An antibody Fv against a Paenibacillus acyl carrier protein

Target, the acyl carrier protein: MTRSEIEAKLKQIIIDTLKDEIALEHLNLEDKFEELGINSVIFIKTVVMIELDFNIEFDDSDLNVANFTDLKSLTDHVERKVNSAL

Starting antibody Fv: VH: EVQLVESGGGVVQPGGSLRLSCAVSGFTVSDHNMHWVRQAPGKGLDWVSLITRLLDLGYYADSVKGRFTISRDSSKNSLYLQMNSLRTEDTALYYCAKDGRFGSGGGTRALAIWGQGTMVTVSS VL: DIQMTQSPSSLSASVGDRVTITCRASQSIYSNLNWYQQKPGKAPKLLIYVASRLQSGVPSRFSGSGSGTDFTLTISSLQPEDFATYYCQQSYRYELTFGPGTKVDIK

The predicted pose of the binder on its target:
Amino acid sequence: MTRSEIEAKLKQIIIDTLKDEIALEHLNLEDKFEELGINSVIFIKTVVMIELDFNIEFDDSDLNVANFTDLKSLTDHVERKVNSAL
Amino acid sequence: EVQLVESGGGVVQPGGSLRLSCAVSGFTVSDHNMHWVRQAPGKGLDWVSLITRLLDLGYYADSVKGRFTISRDSSKNSLYLQMNSLRTEDTALYYCAKDGRFGSGGGTRALAIWGQGTMVTVSS
Amino acid sequence: DIQMTQSPSSLSASVGDRVTITCRASQSIYSNLNWYQQKPGKAPKLLIYVASRLQSGVPSRFSGSGSGTDFTLTISSLQPEDFATYYCQQSYRYELTFGPGTKVDIK
Repeated sequence: MTRSEIEAKLKQIIIDTLKDEIALEHLNLEDKFEELGINSVIFIKTVVMIELDFNIEFDDSDLNVANFTDLKSLTDHVERKVNSAL
Repeated sequence: EVQLVESGGGVVQPGGSLRLSCAVSGFTVSDHNMHWVRQAPGKGLDWVSLITRLLDLGYYADSVKGRFTISRDSSKNSLYLQMNSLRTEDTALYYCAKDGRFGSGGGTRALAIWGQGTMVTVSS
Repeated sequence: DIQMTQSPSSLSASVGDRVTITCRASQSIYSNLNWYQQKPGKAPKLLIYVASRLQSGVPSRFSGSGSGTDFTLTISSLQPEDFATYYCQQSYRYELTFGPGTKVDIK
């Protein structure tokens, strides 16, 4: 799975979790989670869909939204997990 | 020792209900994605449902959506499948199974641990 | 919806034979494929995960290969305890699907 495919899939998960309040073209990897309105509950819902859609598992220490500043940092993490599952 | 023991199977008429249980020992049921898989007599394996380790969200095969509900009770370390509006095609041996972490990077959705199953027969 | 097929549906073999079973997915699942063995009256047993990784406690005569849509389970030298039905299963999507099975019988 390419990084471009991971980014697209992850953006779609975020849009779906926020109930499509942000157009996909307006969601940037540099956007801060606070500015997107992603609290701890929304973050864990996002992680559930990431685990299901990417067939990966977050370590318990990674279930804290404070560990991720922005979408880029989350994308980097997902890419590492997908690559090590191979 | 890790063990999964299913119970609650039986004979029921079409339209009836049953609740299956899976007693878990050797690991904490809420730490893992858990599955129900069924096998009709003489047939292959048919995935039924999963419950996510995070937020206890249930996901279902299309053939059972709206009729079956997966759940768990952490205090009893048990998994459940509530089956409503049962049909003859639901007749099967029902297994609970654990998916788990294999290798680095997390889960693989490989079902490494299975119970022995509980038989559900839907007939008039 | 990802459909899985297996070939052959059954085969007869002698102890010591090399046995090859194939599994095909209706779309690319990359390496997200698992293999199970099931003996009559028993629950399935995981043999191979992620296409080629051997589950702990499984004899080394079992091996898996393939990626994309085509996958193979090989038993290098069939033993008496290997007469069983073998299932492949895709794990690319959370809606798991199994192949129809391949029965390996005594010749």

The site comprised a largely hydrophobic helical face, including Ile44, Val48 and Leu52, with acidic Glu51 alongside and the Asn55 to Phe58 loop beyond. CDR-H2 lay against the helix, while CDR-H3 and the light chain approached the loop. The prefixes H: and L: mark heavy- and light-chain residues, and unprefixed residues belong to the target. Numbering is sequential along each chain and follows no antibody convention. All structures and binding changes came from computational predictions of the interface, and none was measured.

1. Applied to the starting antibody, H:tyrosine 59 to isoleucine with H:arginine 109 to asparagine was predicted to be neutral for binding. Both replacements lost packing against Leu52, although H:Asn109 kept the hydrogen bond to its backbone. New CDR-H3 contacts with Asn55, Ile56 and Ala85 may have compensated. The starting design remained the current lead.

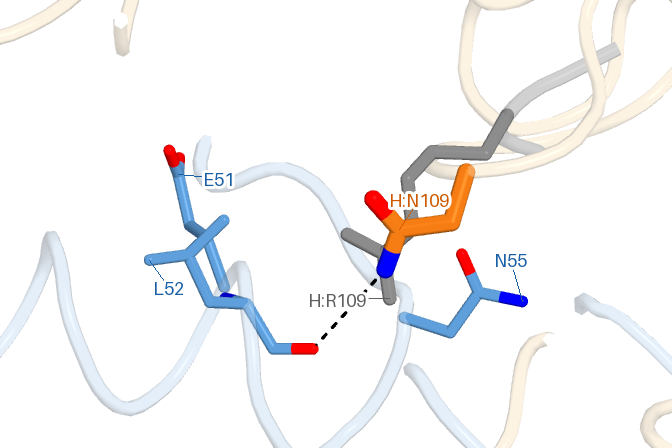
H:arginine 109 to asparagine near Glu51, Leu52 and Asn55, with the old side chain gray, the new one orange and target residues blue. Each close-up shows one of several predicted models, with close polar atoms joined by dashes; the discussion ignores those that don't recur across predictions.

2. Per the model, H:leucine 50 to phenylalanine with H:leucine 54 to arginine probably impaired recognition. H:Phe50 still rested against Leu52. H:Arg54 kept the leucine's contacts with Val48 and Leu63 and added salt bridges to Glu51 and Asp60, but neighbouring H:Arg53 lost its own bridge to Glu51. The adjacent arginines may have competed for that carboxylate. The pair was discarded.

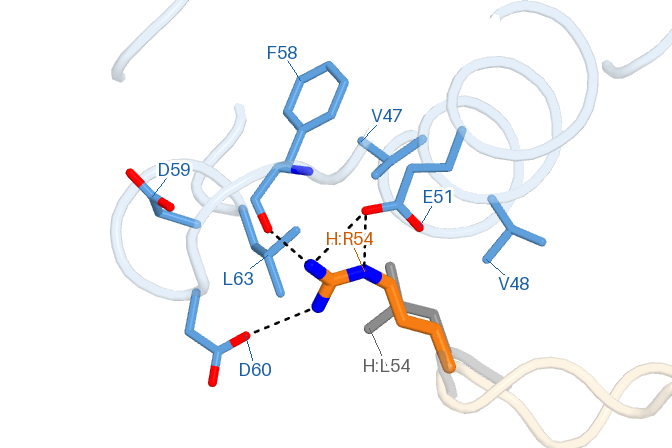
H:leucine 54 to arginine among Val48, Glu51, Phe58, Asp60 and Leu63.

3. Within the antibody, changing H:leucine 54 to proline and H:glycine 106 to asparagine decreased the predicted affinity. Proline reached Val48 but no longer Leu63, and H:Leu55 withdrew from Lys45 and Val48. H:Asn106 only grazed the target loop. The short, rigid proline plausibly disturbed the hydrophobic fit of CDR-H2, and neither mutation was kept.

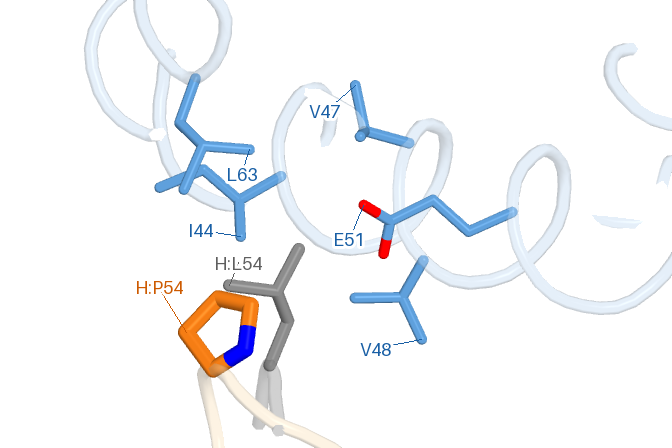
H:leucine 54 to proline beside Val47, Val48 and Leu63.

4. The candidate carrying H:leucine 57 to tyrosine and L:valine 50 to arginine behaved in the model as an improved binder. Both old side chains had been marginal to the interface. The tyrosine now lay against Val48, while the arginine met Ala85 and hydrogen-bonded to the Asn55 backbone. Their greater reach apparently outweighed the loss of H:Arg53's contacts with Glu57, and the pair entered the current lead together.

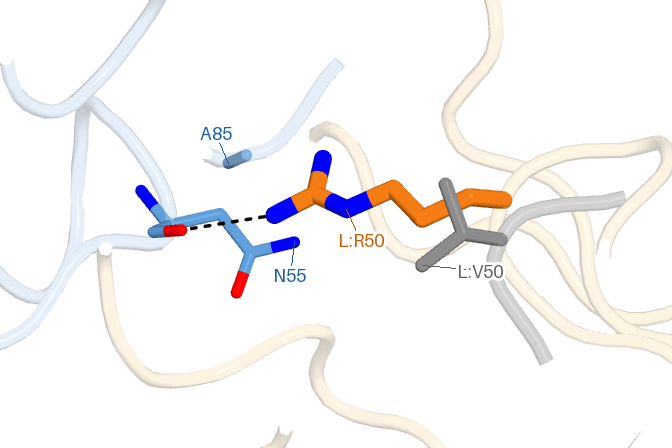
L:valine 50 to arginine next to Asn55 and Ala85.

5. Following H:leucine 50 to glutamate and L:tyrosine 30 to isoleucine, predicted binding was sharply reduced. Isoleucine stayed against Met1 but could not supply the tyrosine's hydrogen bond to Glu5. Glutamate put a charge near hydrophobic Leu52, a likely penalty, and both H:Arg109 and L:Tyr94 lost interactions with that residue. The current lead stood.

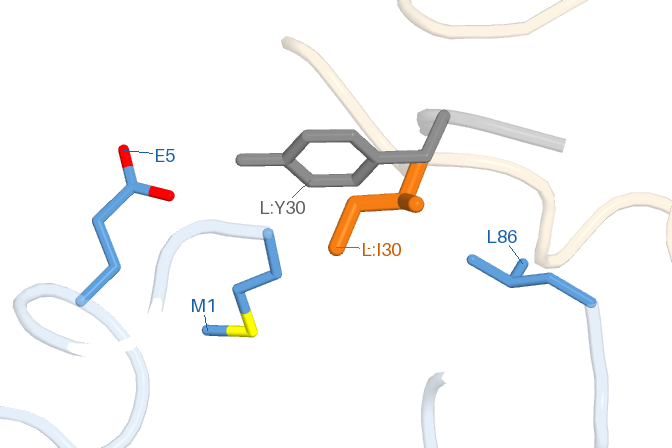
L:tyrosine 30 to isoleucine near Met1, Glu5 and Leu86.

6. Applied together, H:threonine 108 to isoleucine, L:serine 31 to leucine and L:arginine 93 to aspartate were predicted to be detrimental. Isoleucine exchanged the threonine's backbone hydrogen bond to Asn55 for packing along Asn55, Ile56 and Glu57. Neither light-chain position engaged the target steadily, before or after. L:Arg50 and L:Arg53 lost hydrogen bonds to the backbone of Asn55 and Ala85, respectively, which may explain the decline. None of the mutations was adopted.

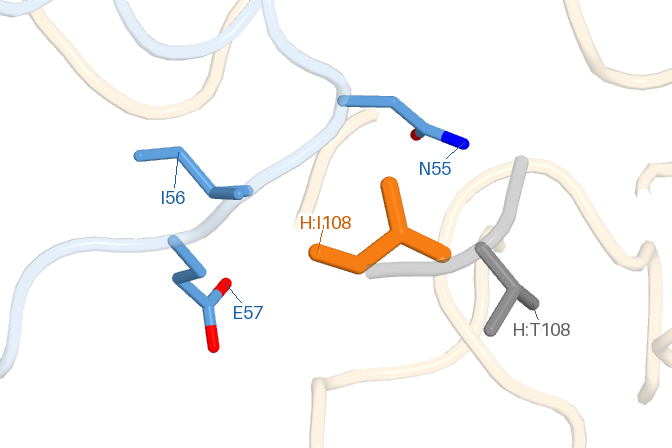
H:threonine 108 to isoleucine alongside Asn55, Ile56 and Glu57.

7. Per the model, H:threonine 108 to isoleucine alone probably weakened recognition. Here the isoleucine only brushed Asn55, and the hydrogen bonds to that residue from position H:108 and from L:Arg50 both disappeared. Although H:Arg53 recovered its salt bridge to Glu57, the candidate seemed to give up polar anchoring for little packing, and it was set aside.

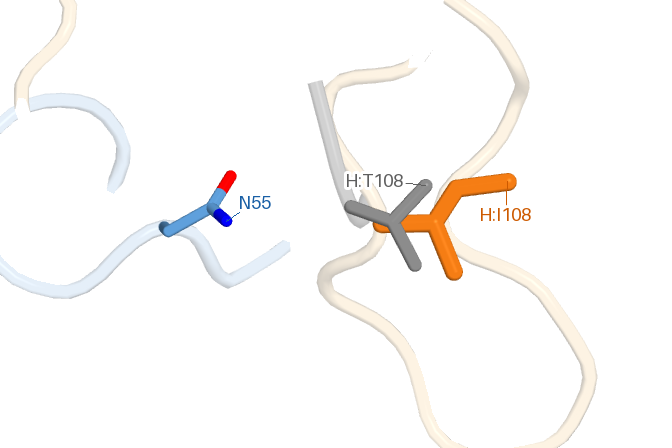
H:threonine 108 to isoleucine beside Asn55.

8. Within the current lead, changing L:tyrosine 92 to aspartate increased the predicted affinity. The tyrosine had skirted Met1, Lys9 and Asp53, and the aspartate lay just as loosely by Leu52 and Asp53. H:Arg53 regained its Glu57 salt bridge, while H:Thr108 and L:Ser91 lost backbone hydrogen bonds to Asn55. These contacts did not clearly explain the gain. L:Asp92 was carried forward.

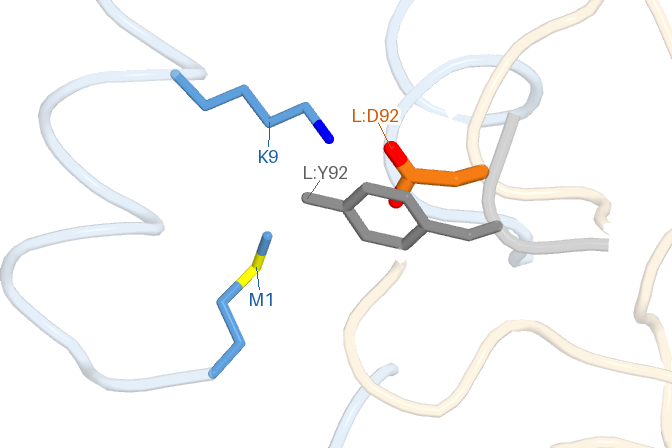
L:tyrosine 92 to aspartate near Met1 and Lys9.

9. The candidate with H:leucine 54 to asparagine and H:threonine 108 to glutamine behaved in the model as a severely compromised binder. It could not be placed reliably on the target, so its contacts were unknown. The leucine had nestled against Val47, Val48 and Leu63, and the threonine against Asn55. A polar amide would be expected to suit that greasy patch poorly, though the glutamine may also have contributed. Both were dropped.

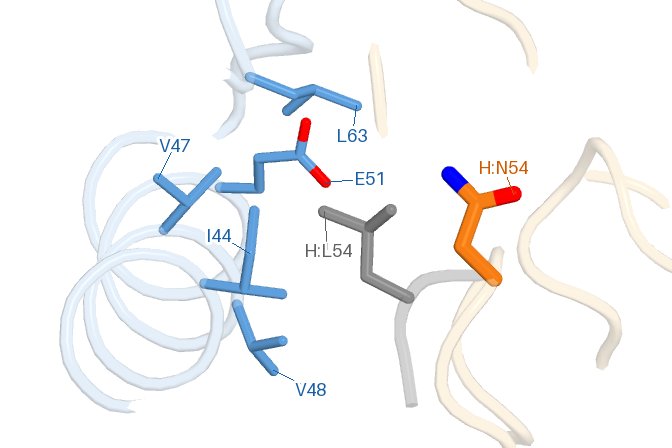
H:leucine 54 to asparagine near Val47, Val48 and Leu63, with the candidate laid onto the earlier design's pose.

10. Following H:threonine 108 to isoleucine, H:arginine 109 to methionine and L:arginine 93 to aspartate, predicted binding was enhanced. Isoleucine extended the contact from Asn55 to Ile56 and Glu57. Methionine gave up the arginine's hydrogen bonds but kept its packing against Leu52 and Asn55, and L:Asp93 came only to the fringe of Asp53. Nearby, L:Asp92 formed a salt bridge to Lys9, and L:Ser91 bonded to Asn55 again. Isoleucine had fared worse in candidates 6 and 7, so its value seemed to depend on its surroundings, which now included H:Met109 and L:Asp92. All three mutations joined the current lead.

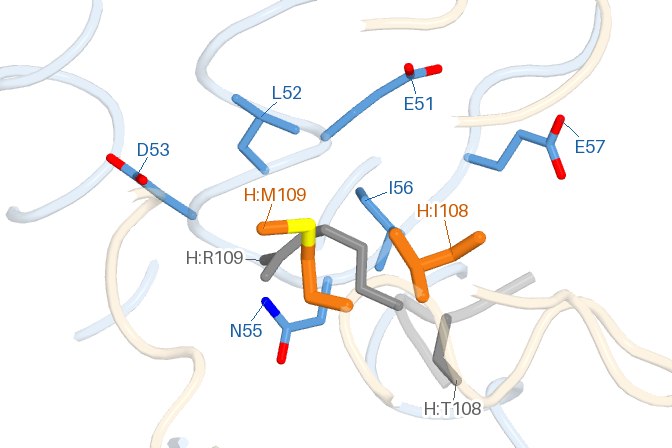
H:arginine 109 to methionine and H:threonine 108 to isoleucine against Leu52, Asn55, Ile56 and Glu57.

11. Applied to this lead, H:isoleucine 108 to asparagine was predicted to be detrimental. Asparagine hydrogen-bonded to the backbone of Glu51 and Ile56 but no longer covered Glu57. H:Tyr57 also left Val48, and L:Asp93 drew near the like-charged Asp53. The new bonds apparently did not repay these costs, and isoleucine stayed.

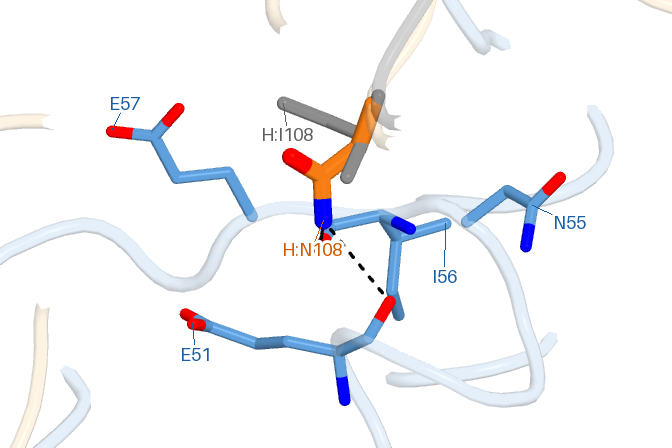
H:isoleucine 108 to asparagine among Glu51, Asn55, Ile56 and Glu57.

12. Per the model, H:tyrosine 57 to leucine, H:isoleucine 108 to alanine and L:arginine 50 to valine together probably impaired recognition. Leucine preserved the Val48 contact, but alanine retained only Asn55, and valine could not replace the arginine's hydrogen bond to the Asn55 backbone. The smaller side chains presumably loosened the grip on the loop. The current lead was unchanged.

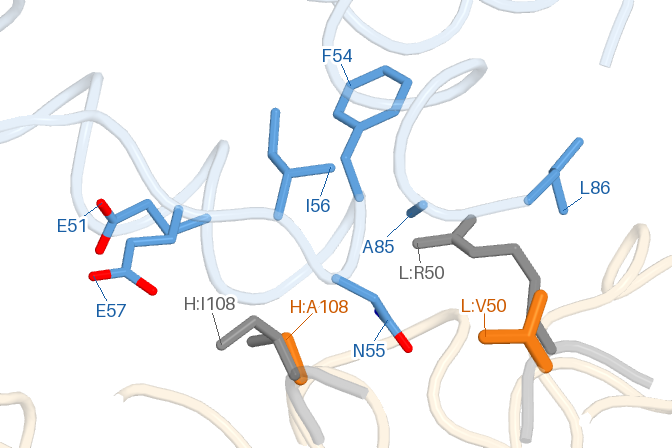
H:isoleucine 108 to alanine and L:arginine 50 to valine around Asn55, Ile56, Glu57 and Leu86.

13. Within the antibody, changing H:glycine 106 to serine and H:methionine 109 to arginine greatly decreased the predicted affinity. Serine lost the glycine's faint contact with Leu86. Arginine restored the hydrogen bond to the Leu52 backbone but lacked methionine's packing against Asn55. L:Ser91 and L:Asp92 lost backbone hydrogen bonds, and L:Tyr94 left Met49, suggesting that CDR-L3 had been unsettled. Neither mutation could be singled out, and neither was kept.

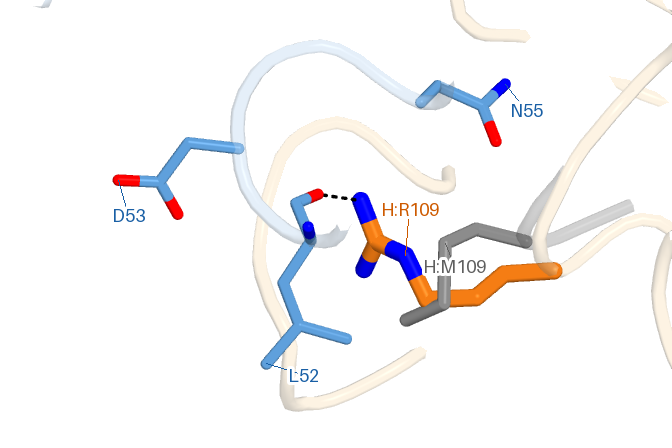
H:methionine 109 to arginine beside Leu52, Asp53 and Asn55.

14. The candidate bearing H:arginine 53 to tyrosine, H:leucine 54 to histidine and L:arginine 50 to isoleucine behaved in the model as a much poorer binder. Tyrosine hydrogen-bonded to Glu51 but could not reproduce the salt bridges to Glu51 and Glu57. Histidine lost the hold on Val47 and Leu63, and isoleucine the bond to Asn55. The antibody shifted, with H:Arg101 taking over Glu51 and CDR-H2 shedding contacts with Val48 and Leu52. Too many anchors had probably gone at once, and the candidate was rejected.

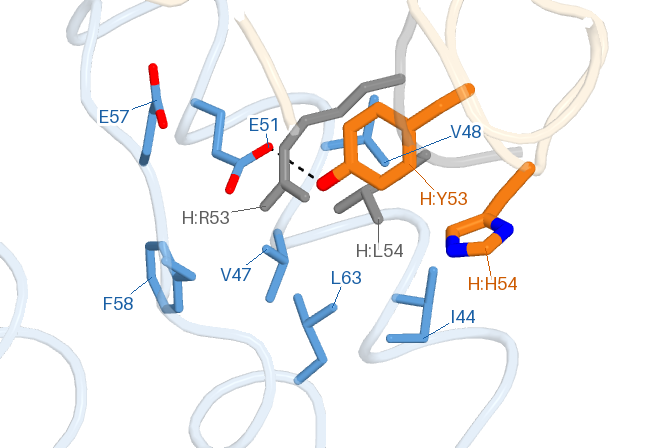
H:arginine 53 to tyrosine and H:leucine 54 to histidine near Val47, Glu51, Glu57 and Leu63.

15. Following H:isoleucine 108 to arginine, predicted binding was strongly reduced. Arginine touched Phe54, Asn55 and Ile56 and made a backbone hydrogen bond to Asn55, but it left Glu57 and found no salt bridge. L:Arg50 and L:Asp92 lost their hydrogen bonds to Asn55 and Lys9, respectively. A long cation may have crowded a loop already served by L:Arg50, and it was not adopted.

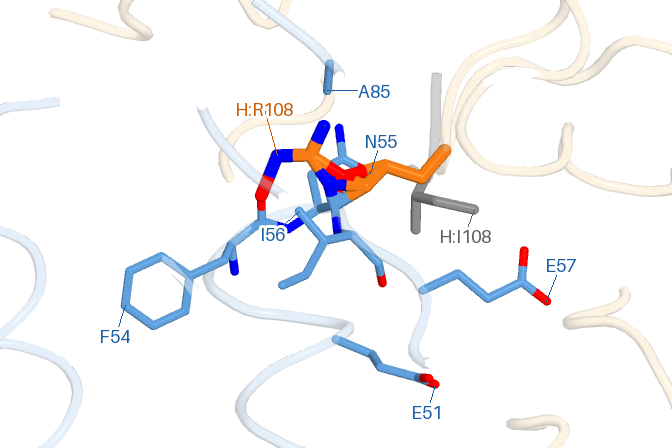
H:isoleucine 108 to arginine among Phe54, Asn55, Ile56 and Glu57.

16. Applied together, H:isoleucine 108 to threonine and L:aspartate 92 to tyrosine were predicted to be highly detrimental. These reversions shrank the loop contact at H:108 to Asn55 alone and removed the salt bridge and hydrogen bond to Lys9. Both losses plausibly mattered, and the current lead was retained.

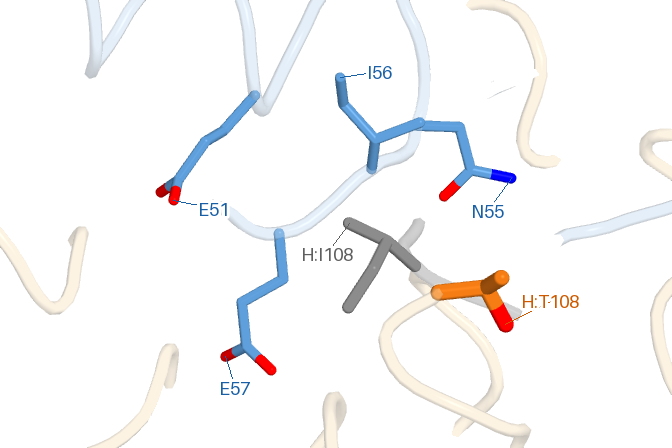
H:isoleucine 108 to threonine near Asn55, Ile56 and Glu57.

17. Per the model, H:leucine 54 to aspartate with L:aspartate 93 to serine probably impaired recognition severely. No dependable binding pose emerged. L:Asp93 had been peripheral, whereas H:Leu54 had covered Val47 and Leu63, so a carboxylate facing that hydrophobic patch, close to Glu51, was the likelier cause. The pair was discarded.

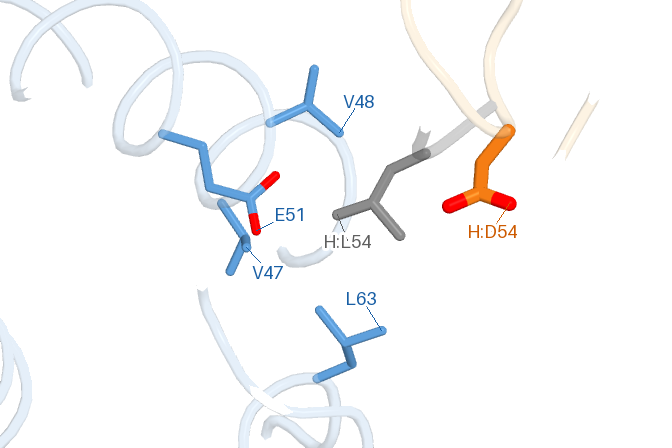
H:leucine 54 to aspartate beside Val47, Val48, Glu51 and Leu63.

Candidate 10 was the best design overall, with a confidently modelled interface and far better predicted binding than the start. It carried H:Tyr57, H:Ile108, H:Met109, L:Arg50, L:Asp92 and L:Asp93.

Final antibody Fv: VH: EVQLVESGGGVVQPGGSLRLSCAVSGFTVSDHNMHWVRQAPGKGLDWVSLITRLLDYGYYADSVKGRFTISRDSSKNSLYLQMNSLRTEDTALYYCAKDGRFGSGGGIMALAIWGQGTMVTVSS VL: DIQMTQSPSSLSASVGDRVTITCRASQSIYSNLNWYQQKPGKAPKLLIYRASRLQSGVPSRFSGSGSGTDFTLTISSLQPEDFATYYCQQSDDYELTFGPGTKVDIK

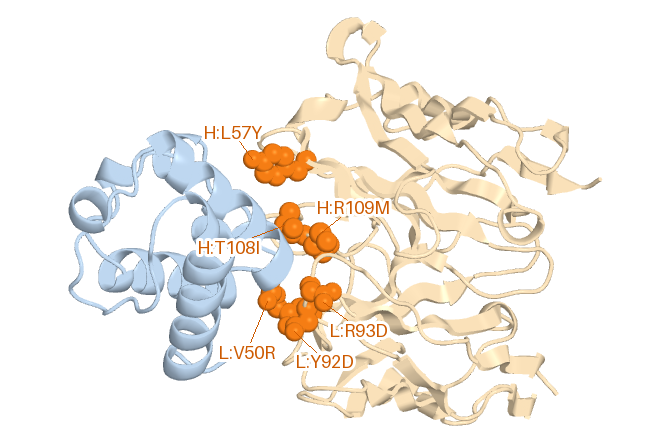
The final complex, with the target pale blue, the binder pale orange and side chains differing from the start as orange spheres.

The predictions favored nonpolar cover for the target's helix: H:Leu54 on Val47 and Leu63, H:Leu55 and H:Tyr57 on Val48, and H:Leu50, H:Tyr59, H:Met109 and L:Tyr94 around Leu52. Along the Asn55 to Glu57 loop they favored isoleucine at H:108, though only in the setting that included H:Met109 and L:Asp92. Around this core they favored well-placed polar partners: H:Arg53 for Glu51 and Glu57, L:Arg50 and L:Ser91 for Asn55, and L:Asp92 for Lys9.

They disfavored every candidate that replaced H:Leu54 with a polar residue, a charged residue or proline, although each carried other mutations too. Also disfavored were asparagine or arginine in place of H:Ile108 and, less certainly, a charge at H:50. New hydrogen bonds and salt bridges did not improve predicted binding when they came at the expense of this packing and its neighbouring anchors.